A minibinder against an Enterococcus SH3 domain-containing protein

The binder covers a patch of strands and neighboring loops on an SH3 domain-containing protein from Enterococcus. The strands contribute mostly aromatic and aliphatic side chains, while the loops carry several polar and charged ones. The binder is a helical protein of 85 residues. All structures and binding effects described here are computed, and none comes from an experiment.

Target sequence: MNFFTANSQQTAAWGISEKGSFTLNTAIHLRTAPTPQAQSIAVLQAGQTIHYEAFAHEQGYVWLRQKRANGTYGYLATGRSDGKQRIGASWGIFK

Starting binder sequence: LEELRAFFLREGSEELAREFVELAAVDPELARELERANRENSDPREAIRRFYRLAERFLEEAEEDEERASRYRRFLRALRREFGP

Computed backbone of the complex, before any changes:
Amino acid sequence: MNFFTANSQQTAAWGISEKGSFTLNTAIHLRTAPTPQAQSIAVLQAGQTIHYEAFAHEQGYVWLRQKRANGTYGYLATGRSDGKQRIGASWGIFK
Amino acid sequence: LEELRAFFLREGSEELAREFVELAAVDPELARELERANRENSDPREAIRRFYRLAERFLEEAEEDEERASRYRRFLRALRREFGP
Repeated sequence: MNFFTANSQQTAAWGISEKGSFTLNTAIHLRTAPTPQAQSIAVLQAGQTIHYEAFAHEQGYVWLRQKRANGTYGYLATGRSDGKQRIGASWGIFK
Repeated sequence: LEELRAFFLREGSEELAREFVELAAVDPELARELERANRENSDPREAIRRFYRLAERFLEEAEEDEERASRYRRFLRALRREFGP
């Protein structure tokens, strides 16, 4: 067993661990990585709720990471960020 | 102590700064670890990530020490209010 190998994959170490839910108030791309240039997996719609397990401020946005049923991660931008704090309105409601 | 308190007041809120001071009174070891994380990380984003990890680890290890656990939870809540999702 190699703890460095497990940690170096970075999926478990990405962002800050936090479980919660987010309900969109607008349509948002669910992406393959926490960057606006990443491929879109789907376009989630206003009123949809996702359950996230980590968040991070990256690339000008507040990203949520959700573990998808097929075992991969999806990343959802929820508003603008200065790298530490949210700037302006959230694109939904956190619970 | 004063340098990190000033950071929390400047970049966060009076609440976060106050909770750090109260935490330091109860658990000087965690306060020292938070100060070290702040000094060692010029990138505020990485420092904040370490503050979370440290406080969460201490909270998990507190188990039945509810006085300490209460302070850790208050500090984490204040962090999340200022630097959360």

The first variant changes binder glutamate 82 to lysine in helix 5, where the glutamate's contact is a backbone hydrogen bond with target Gln85. The substitution is predicted to stabilize the complex and is carried forward. Lys82 both hydrogen-bonds to the glutamine and packs against it, although binder Phe83 loses its own packing there. A long, flexible side chain with a donor at its tip probably suits this polar loop.

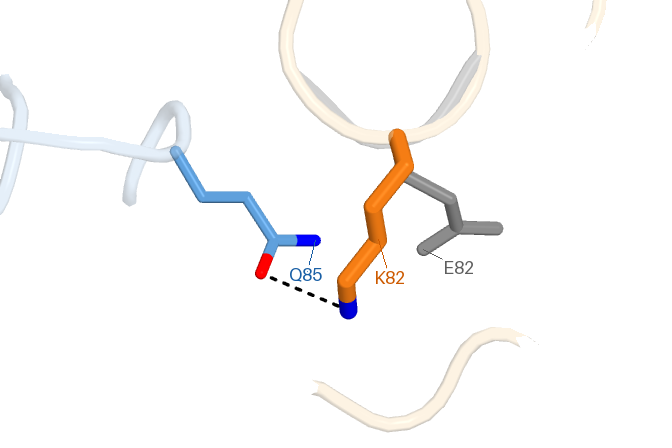
Binder glutamate 82 to lysine beside target Gln85, with the old side chain in gray, the new one in orange and the target in blue. These views use one predicted model apiece and draw its polar contacts as dashes; the text follows the consensus of the predictions, so the two can differ.

Changing binder lysine 82 to phenylalanine replaces that partner of target Gln85 with an aromatic ring. The calculation disfavors it, and Lys82 stays. No reliable binding pose emerges, so the ring's inability to hydrogen-bond is only a possible explanation.

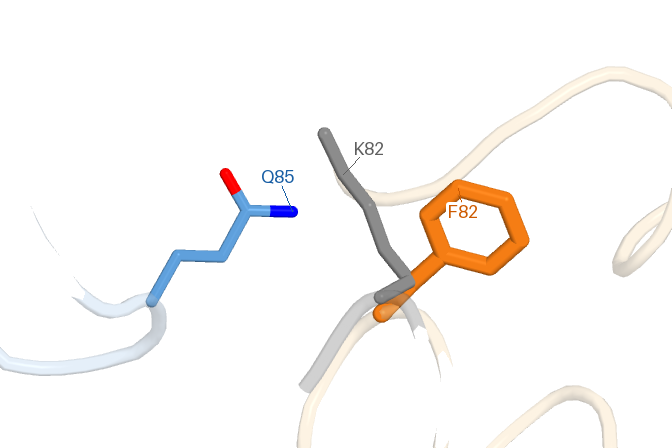
Binder lysine 82 to phenylalanine, with target Gln85.

Next come binder tyrosine 52 to valine and proline 85 to phenylalanine. The tyrosine, in helix 4, rests on target Ile16, and the C-terminal proline lies against target Glu18, Phe55 and Phe94. This variant is a much poorer predicted binder and is set aside. Its placement is uncertain, and either shrinking one side chain or enlarging the other could spoil the fit.

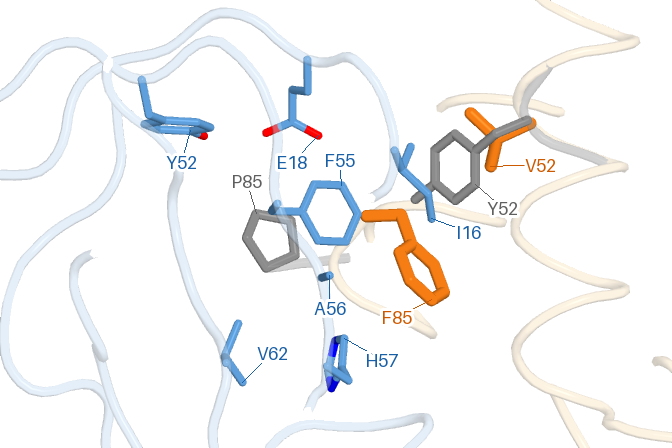
Binder tyrosine 52 to valine and proline 85 to phenylalanine, overlaid on the earlier pose near target Ile16, Glu18 and Phe55.

Another variant combines binder arginine 45 to leucine with glycine 84 to methionine. The arginine, in helix 4, touches target Gly83 and hydrogen-bonds to the backbone of target His57. The glycine, in the binder's tail, bonds to His57 through its own backbone. The pair is predicted to destabilize the complex greatly and is dropped. With no dependable pose, the two effects cannot be separated.

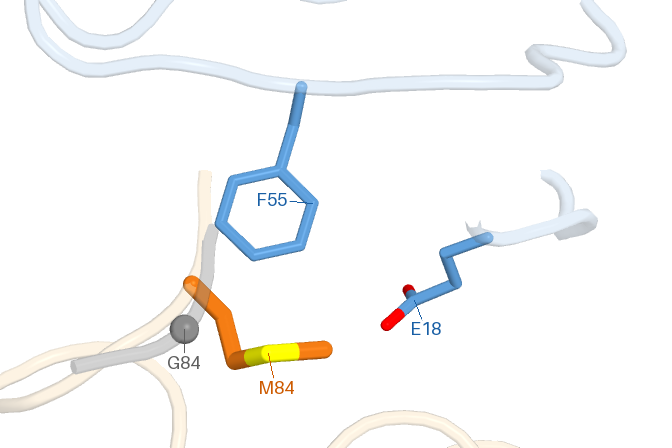
Binder glycine 84 to methionine, with target Glu18 and Phe55.

Two substitutions in helix 4 follow, binder proline 44 to aspartate and glutamate 56 to tyrosine. The proline packs against target Lys84, while the glutamate only grazes target Ser17. The calculation favors this variant, which becomes the best design so far. Asp44 adds a salt bridge to the packing on Lys84, and Tyr56 lies against target Glu18 and hydrogen-bonds to it. Binder Phe83 gains a backbone bond to target His57, while binder Glu11, Arg53 and Pro85 give up some contact. Either new pairing with a charged target residue could explain the gain.

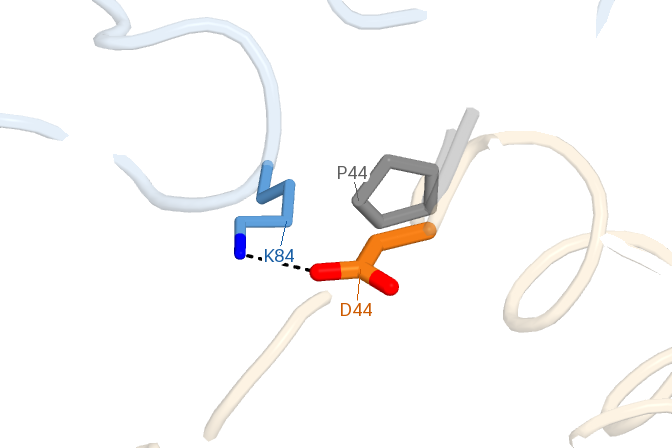
Binder proline 44 to aspartate, with target Lys84.

Binder glutamate 11 to tyrosine is then paired with phenylalanine 83 to tyrosine. Glu11, in helix 1, forms a salt bridge with target Lys84, and Phe83, in helix 5, packs on that lysine while its backbone bonds to target His57. The result is a far poorer predicted binder and is not kept. Tyr83 preserves the old contacts, but Tyr11 finds no lasting partner and binder Asp44 stops packing on Lys84. The missing salt bridge is a likely cause, though the added hydroxyl at 83 may also matter.

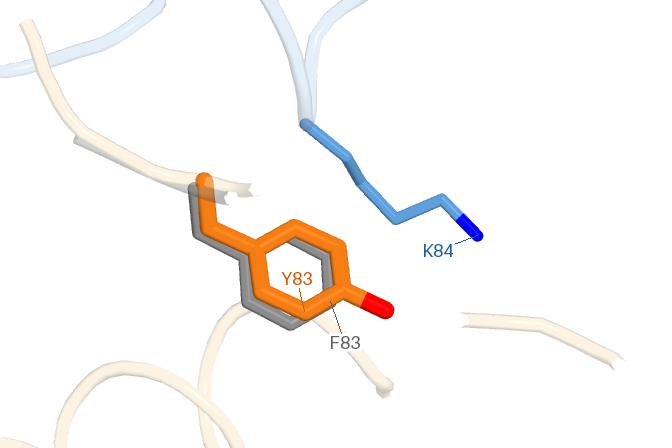
Binder phenylalanine 83 to tyrosine, with target Lys84.

The next variant changes binder tyrosine 52 to phenylalanine and arginine 53 to glutamate. The tyrosine now lies on target Ile16 and Phe55, and the arginine has no consistent contact with the target. Together the substitutions are predicted to stabilize the complex, and both join the best design so far. Phe52 covers the same residues, Glu53 also lacks a partner, and binder Glu11 regains its packing on target Lys84. A ring without a hydroxyl may suit this nonpolar patch, but the contacts do not clearly explain the improvement.

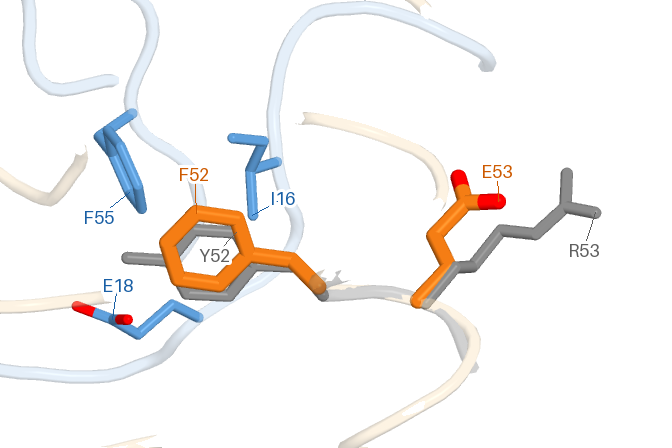
Binder tyrosine 52 to phenylalanine and arginine 53 to glutamate, with target Ile16, Glu18 and Phe55.

Binder glutamate 11 to asparagine and arginine 80 to lysine each alter a salt bridge, the first with target Lys84 and the second, from helix 5, with target Glu18. This combination is disfavored by the calculation and left behind. Asn11 makes only a hydrogen bond to Lys84, and Lys80 hardly reaches Glu18. Both charge pairs are gone, and the loss of either could account for the result.

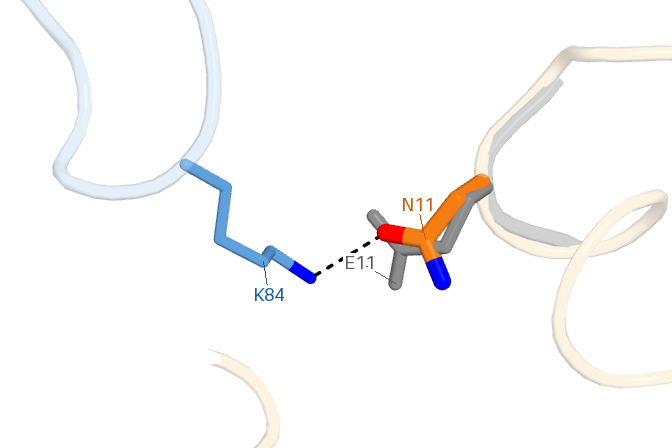
Binder glutamate 11 to asparagine, with target Lys84.

Binder lysine 82 to phenylalanine returns, this time with proline 85 to isoleucine. The lysine bonds to and packs on target Gln85, and the proline touches target Glu18, Phe55 and Phe94. The variant is predicted to destabilize the complex substantially and is discarded. Phe82 packs on Gln85 but hydrogen-bonds only through the backbone. Ile85 leaves Glu18, contacts target Tyr52, Phe55, Leu64 and Phe94, and makes a backbone bond with target Arg86. Binder Arg49 loses its packing on target Ile16, which suggests that the tail's new contacts come at a cost elsewhere.

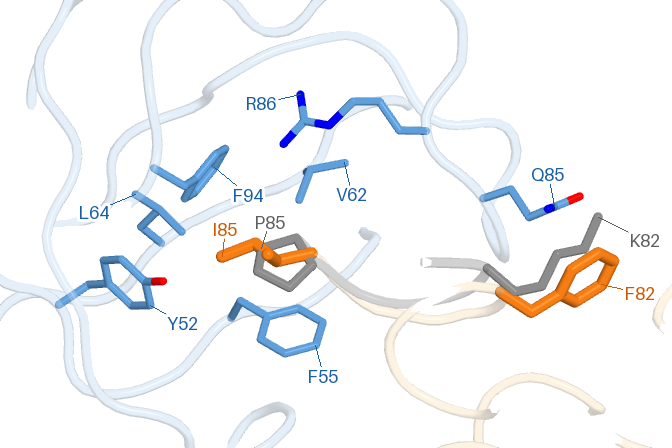
Binder proline 85 to isoleucine and lysine 82 to phenylalanine, with target Tyr52, Phe55, Leu64, Gln85, Arg86 and Phe94.

Binder glycine 84 to leucine puts a side chain on a tail residue whose backbone bonds to target His57. The calculation strongly disfavors it, so the glycine remains. As with the variant containing methionine here, the binder has no well-defined pose. The tail may need glycine's small size or its unusual backbone freedom.

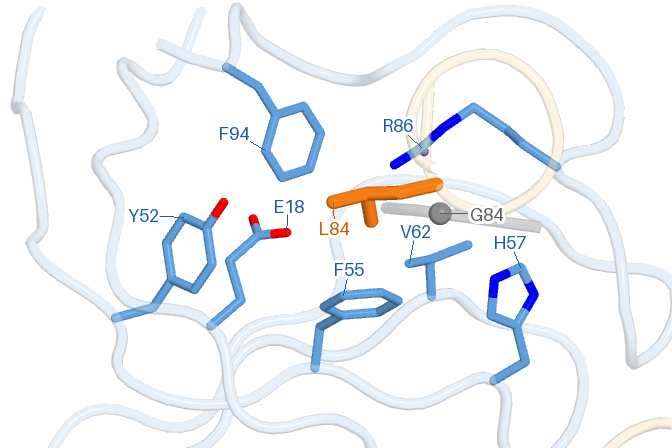
Binder glycine 84 to leucine, with target Glu18, Phe55 and His57 among the surrounding residues.

Binder proline 85 to methionine replaces the compact ring lying against target Glu18, Phe55 and Phe94. This single substitution gives a much poorer predicted binder and is not adopted. Like isoleucine, methionine leaves Glu18, reaches target Tyr52 and Leu64 as well as both phenylalanines, and makes a backbone bond with target Arg86. Broader nonpolar contact does not help here, perhaps because proline's rigidity holds the tail in a suitable shape.

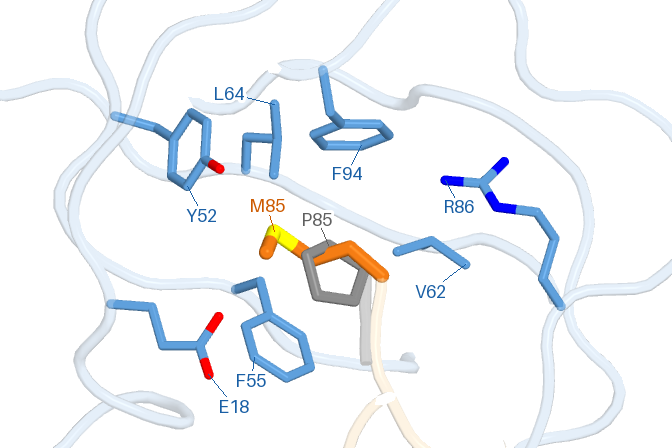
Binder proline 85 to methionine, with target Glu18, Tyr52, Phe55, Leu64, Arg86 and Phe94.

A further variant joins binder glutamate 11 to glutamine with arginine 45 to glutamate. Glu11 packs and forms a salt bridge with target Lys84, whereas Arg45 now only brushes target Gly83 and Lys84. A large destabilization is predicted, and neither substitution is kept. Gln11 makes just a hydrogen bond to the lysine, Glu45 packs on Gly83, and binder Lys82 stops packing on target Gln85. The new acid at 45 does not take over the salt bridge, whose loss is a plausible cause.

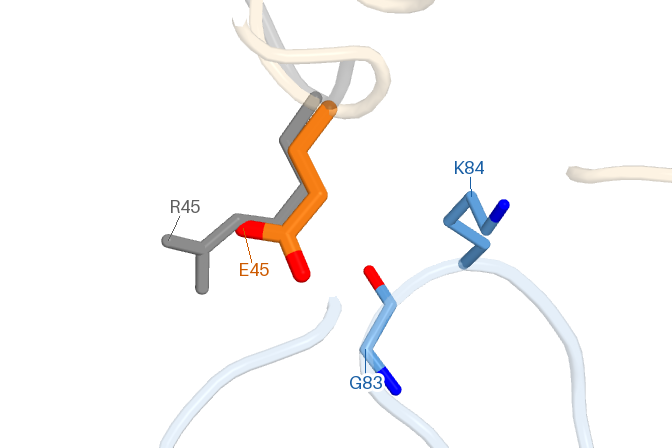
Binder arginine 45 to glutamate, with target Gly83 and Lys84.

Binder arginine 80 to methionine exchanges a side chain that packs on target Glu18 and pairs with its charge for a neutral one of similar shape. The variant is heavily disfavored by the calculation, and Arg80 stays. Met80 still packs on Glu18 but cannot form the salt bridge, which points to the charge pair as the arginine's main contribution.

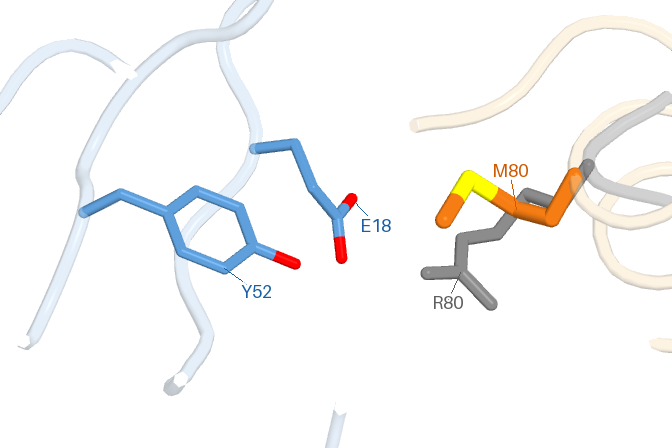
Binder arginine 80 to methionine, with target Glu18 and Tyr52.

Binder isoleucine 48 to serine comes together with proline 85 to histidine. The isoleucine, in helix 4, lies against target Lys84, and the proline against target Glu18, Phe55 and Phe94. This is a far poorer predicted binder, and it goes no further. Its pose is unresolved. Both substitutions put polar groups where nonpolar ones were packed, and either could be responsible.

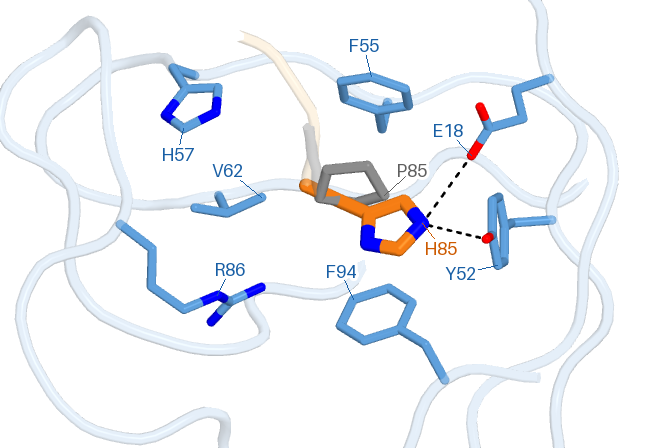
Binder proline 85 to histidine, with target Glu18, Phe55 and Phe94 among the nearby residues.

Changing binder lysine 82 to glutamate restores the starting residue in place of the lysine that bonds to and packs on target Gln85. The reversal is predicted to destabilize the complex, so the lysine is retained. Glu82 hydrogen-bonds to Gln85 through both backbone and side chain, but packing on the glutamine passes to binder Phe83, and binder Glu11 stops packing on target Lys84. Lysine's advantage may therefore lie in combining a hydrogen bond with packing.

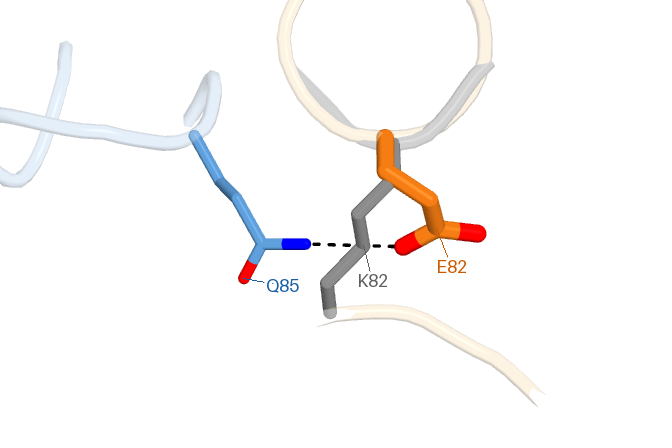
Binder lysine 82 to glutamate, with target Gln85.

Binder aspartate 44 to proline is combined with phenylalanine 52 to asparagine. The aspartate forms a salt bridge with target Lys84, and the phenylalanine covers target Ile16 and Phe55. The calculation strongly disfavors the pair, and both are dropped. Pro44 scarcely meets the lysine, and Asn52 touches only Ile16. Binder Arg49 also leaves Ile16, and binder Tyr56 loses its bond to target Glu18. The interface seems to loosen at both ends of helix 4.

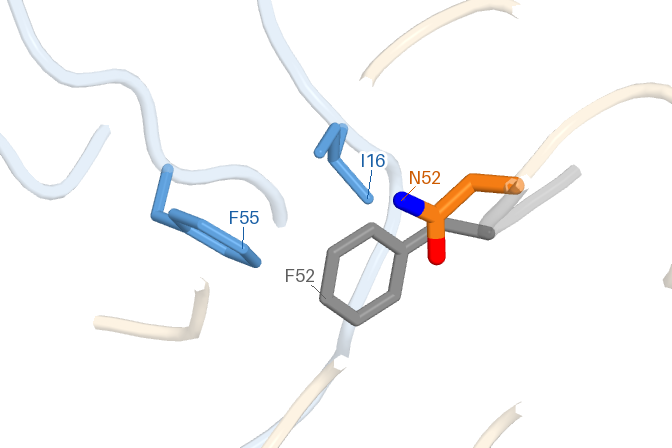
Binder phenylalanine 52 to asparagine, with target Ile16 and Phe55.

Binder arginine 45 to asparagine shortens a residue that only skims target Gly83 and Lys84. Predicted binding is essentially unchanged, and the best design so far keeps its arginine. Asn45 hydrogen-bonds to the backbone of Gly83, but a bond at the rim may do little more than replace one with water.

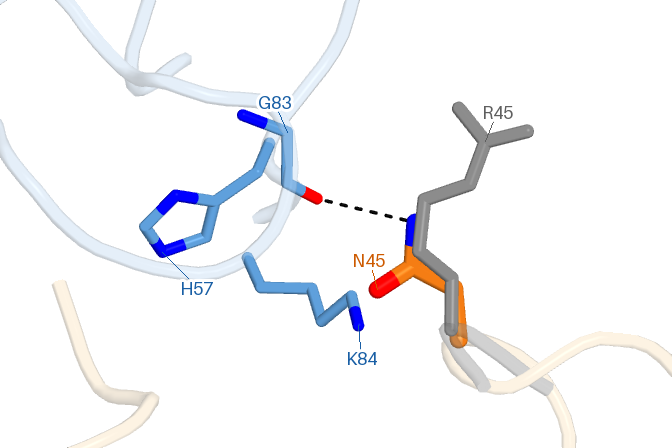
Binder arginine 45 to asparagine, with target His57, Gly83 and Lys84.

Binder isoleucine 48 to methionine and phenylalanine 52 to glutamate alter the residues packed on target Lys84 and on target Ile16 and Phe55, respectively. The variant is predicted to destabilize the complex severely and is not retained. No trustworthy pose is found. A carboxylate is an unlikely match for that nonpolar patch, although the methionine may contribute too.

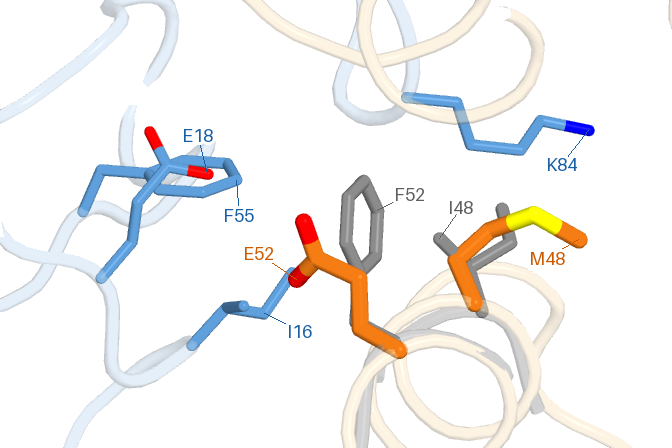
Binder phenylalanine 52 to glutamate and isoleucine 48 to methionine, overlaid on the earlier pose with target Ile16, Glu18, Phe55 and Lys84.

Binder phenylalanine 83 to threonine shrinks the residue that packs on target Lys84 and makes a backbone bond with target His57. It yields a much poorer predicted binder, so the phenylalanine stays. Thr83 keeps the His57 bond and adds one to the backbone of Lys84, but neither it nor binder Glu11 packs on the lysine. The new bond apparently cannot replace the ring's cover of the lysine side chain.

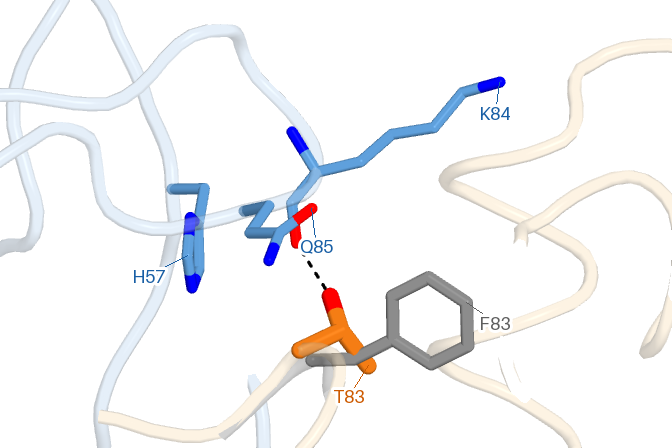
Binder phenylalanine 83 to threonine, with target His57, Lys84 and Gln85.

The best design overall carries proline 44 to aspartate, tyrosine 52 to phenylalanine, arginine 53 to glutamate, glutamate 56 to tyrosine and glutamate 82 to lysine. It is a far better predicted binder than the starting design, and its interface is modelled with confidence.

Final binder sequence: LEELRAFFLREGSEELAREFVELAAVDPELARELERANRENSDDREAIRRFFELAYRFLEEAEEDEERASRYRRFLRALRRKFGP

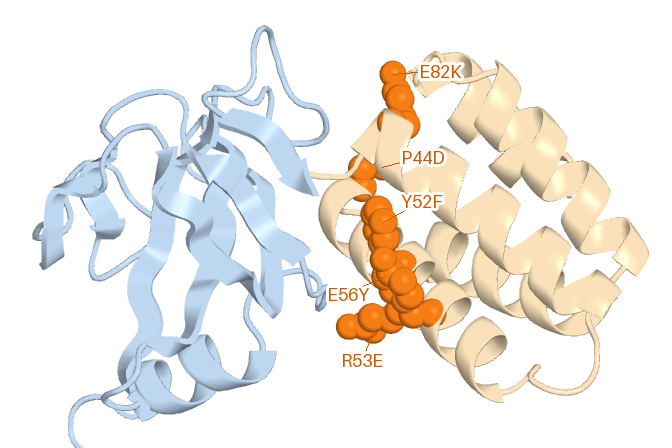
The final complex, with the target in pale blue, the binder in pale orange and the side chains that differ from the start as orange spheres.

The predictions favor a binder that surrounds target Lys84, with acids at binder positions 11 and 44 for its charge and with Ile48 and Phe83 along its side chain. Target Glu18 is best met by the salt bridge from binder Arg80, with Tyr56 supplying a hydrogen bond. Target Ile16 and Phe55 suit an aromatic ring at binder position 52, supported by Arg49 on Ile16, and target Gln85 suits binder Lys82. The preferences at binder positions 11, 44, 48, 52 and 56 are less certain because they come only from paired substitutions. In the binder's tail, the calculation favors Gly84 bonding to target His57 and Pro85 resting on target Glu18, Phe55 and Phe94. It argues against larger residues at those two positions, against giving up the salt bridges, and against trading nonpolar packing for small polar or charged side chains, even when a new hydrogen bond appears.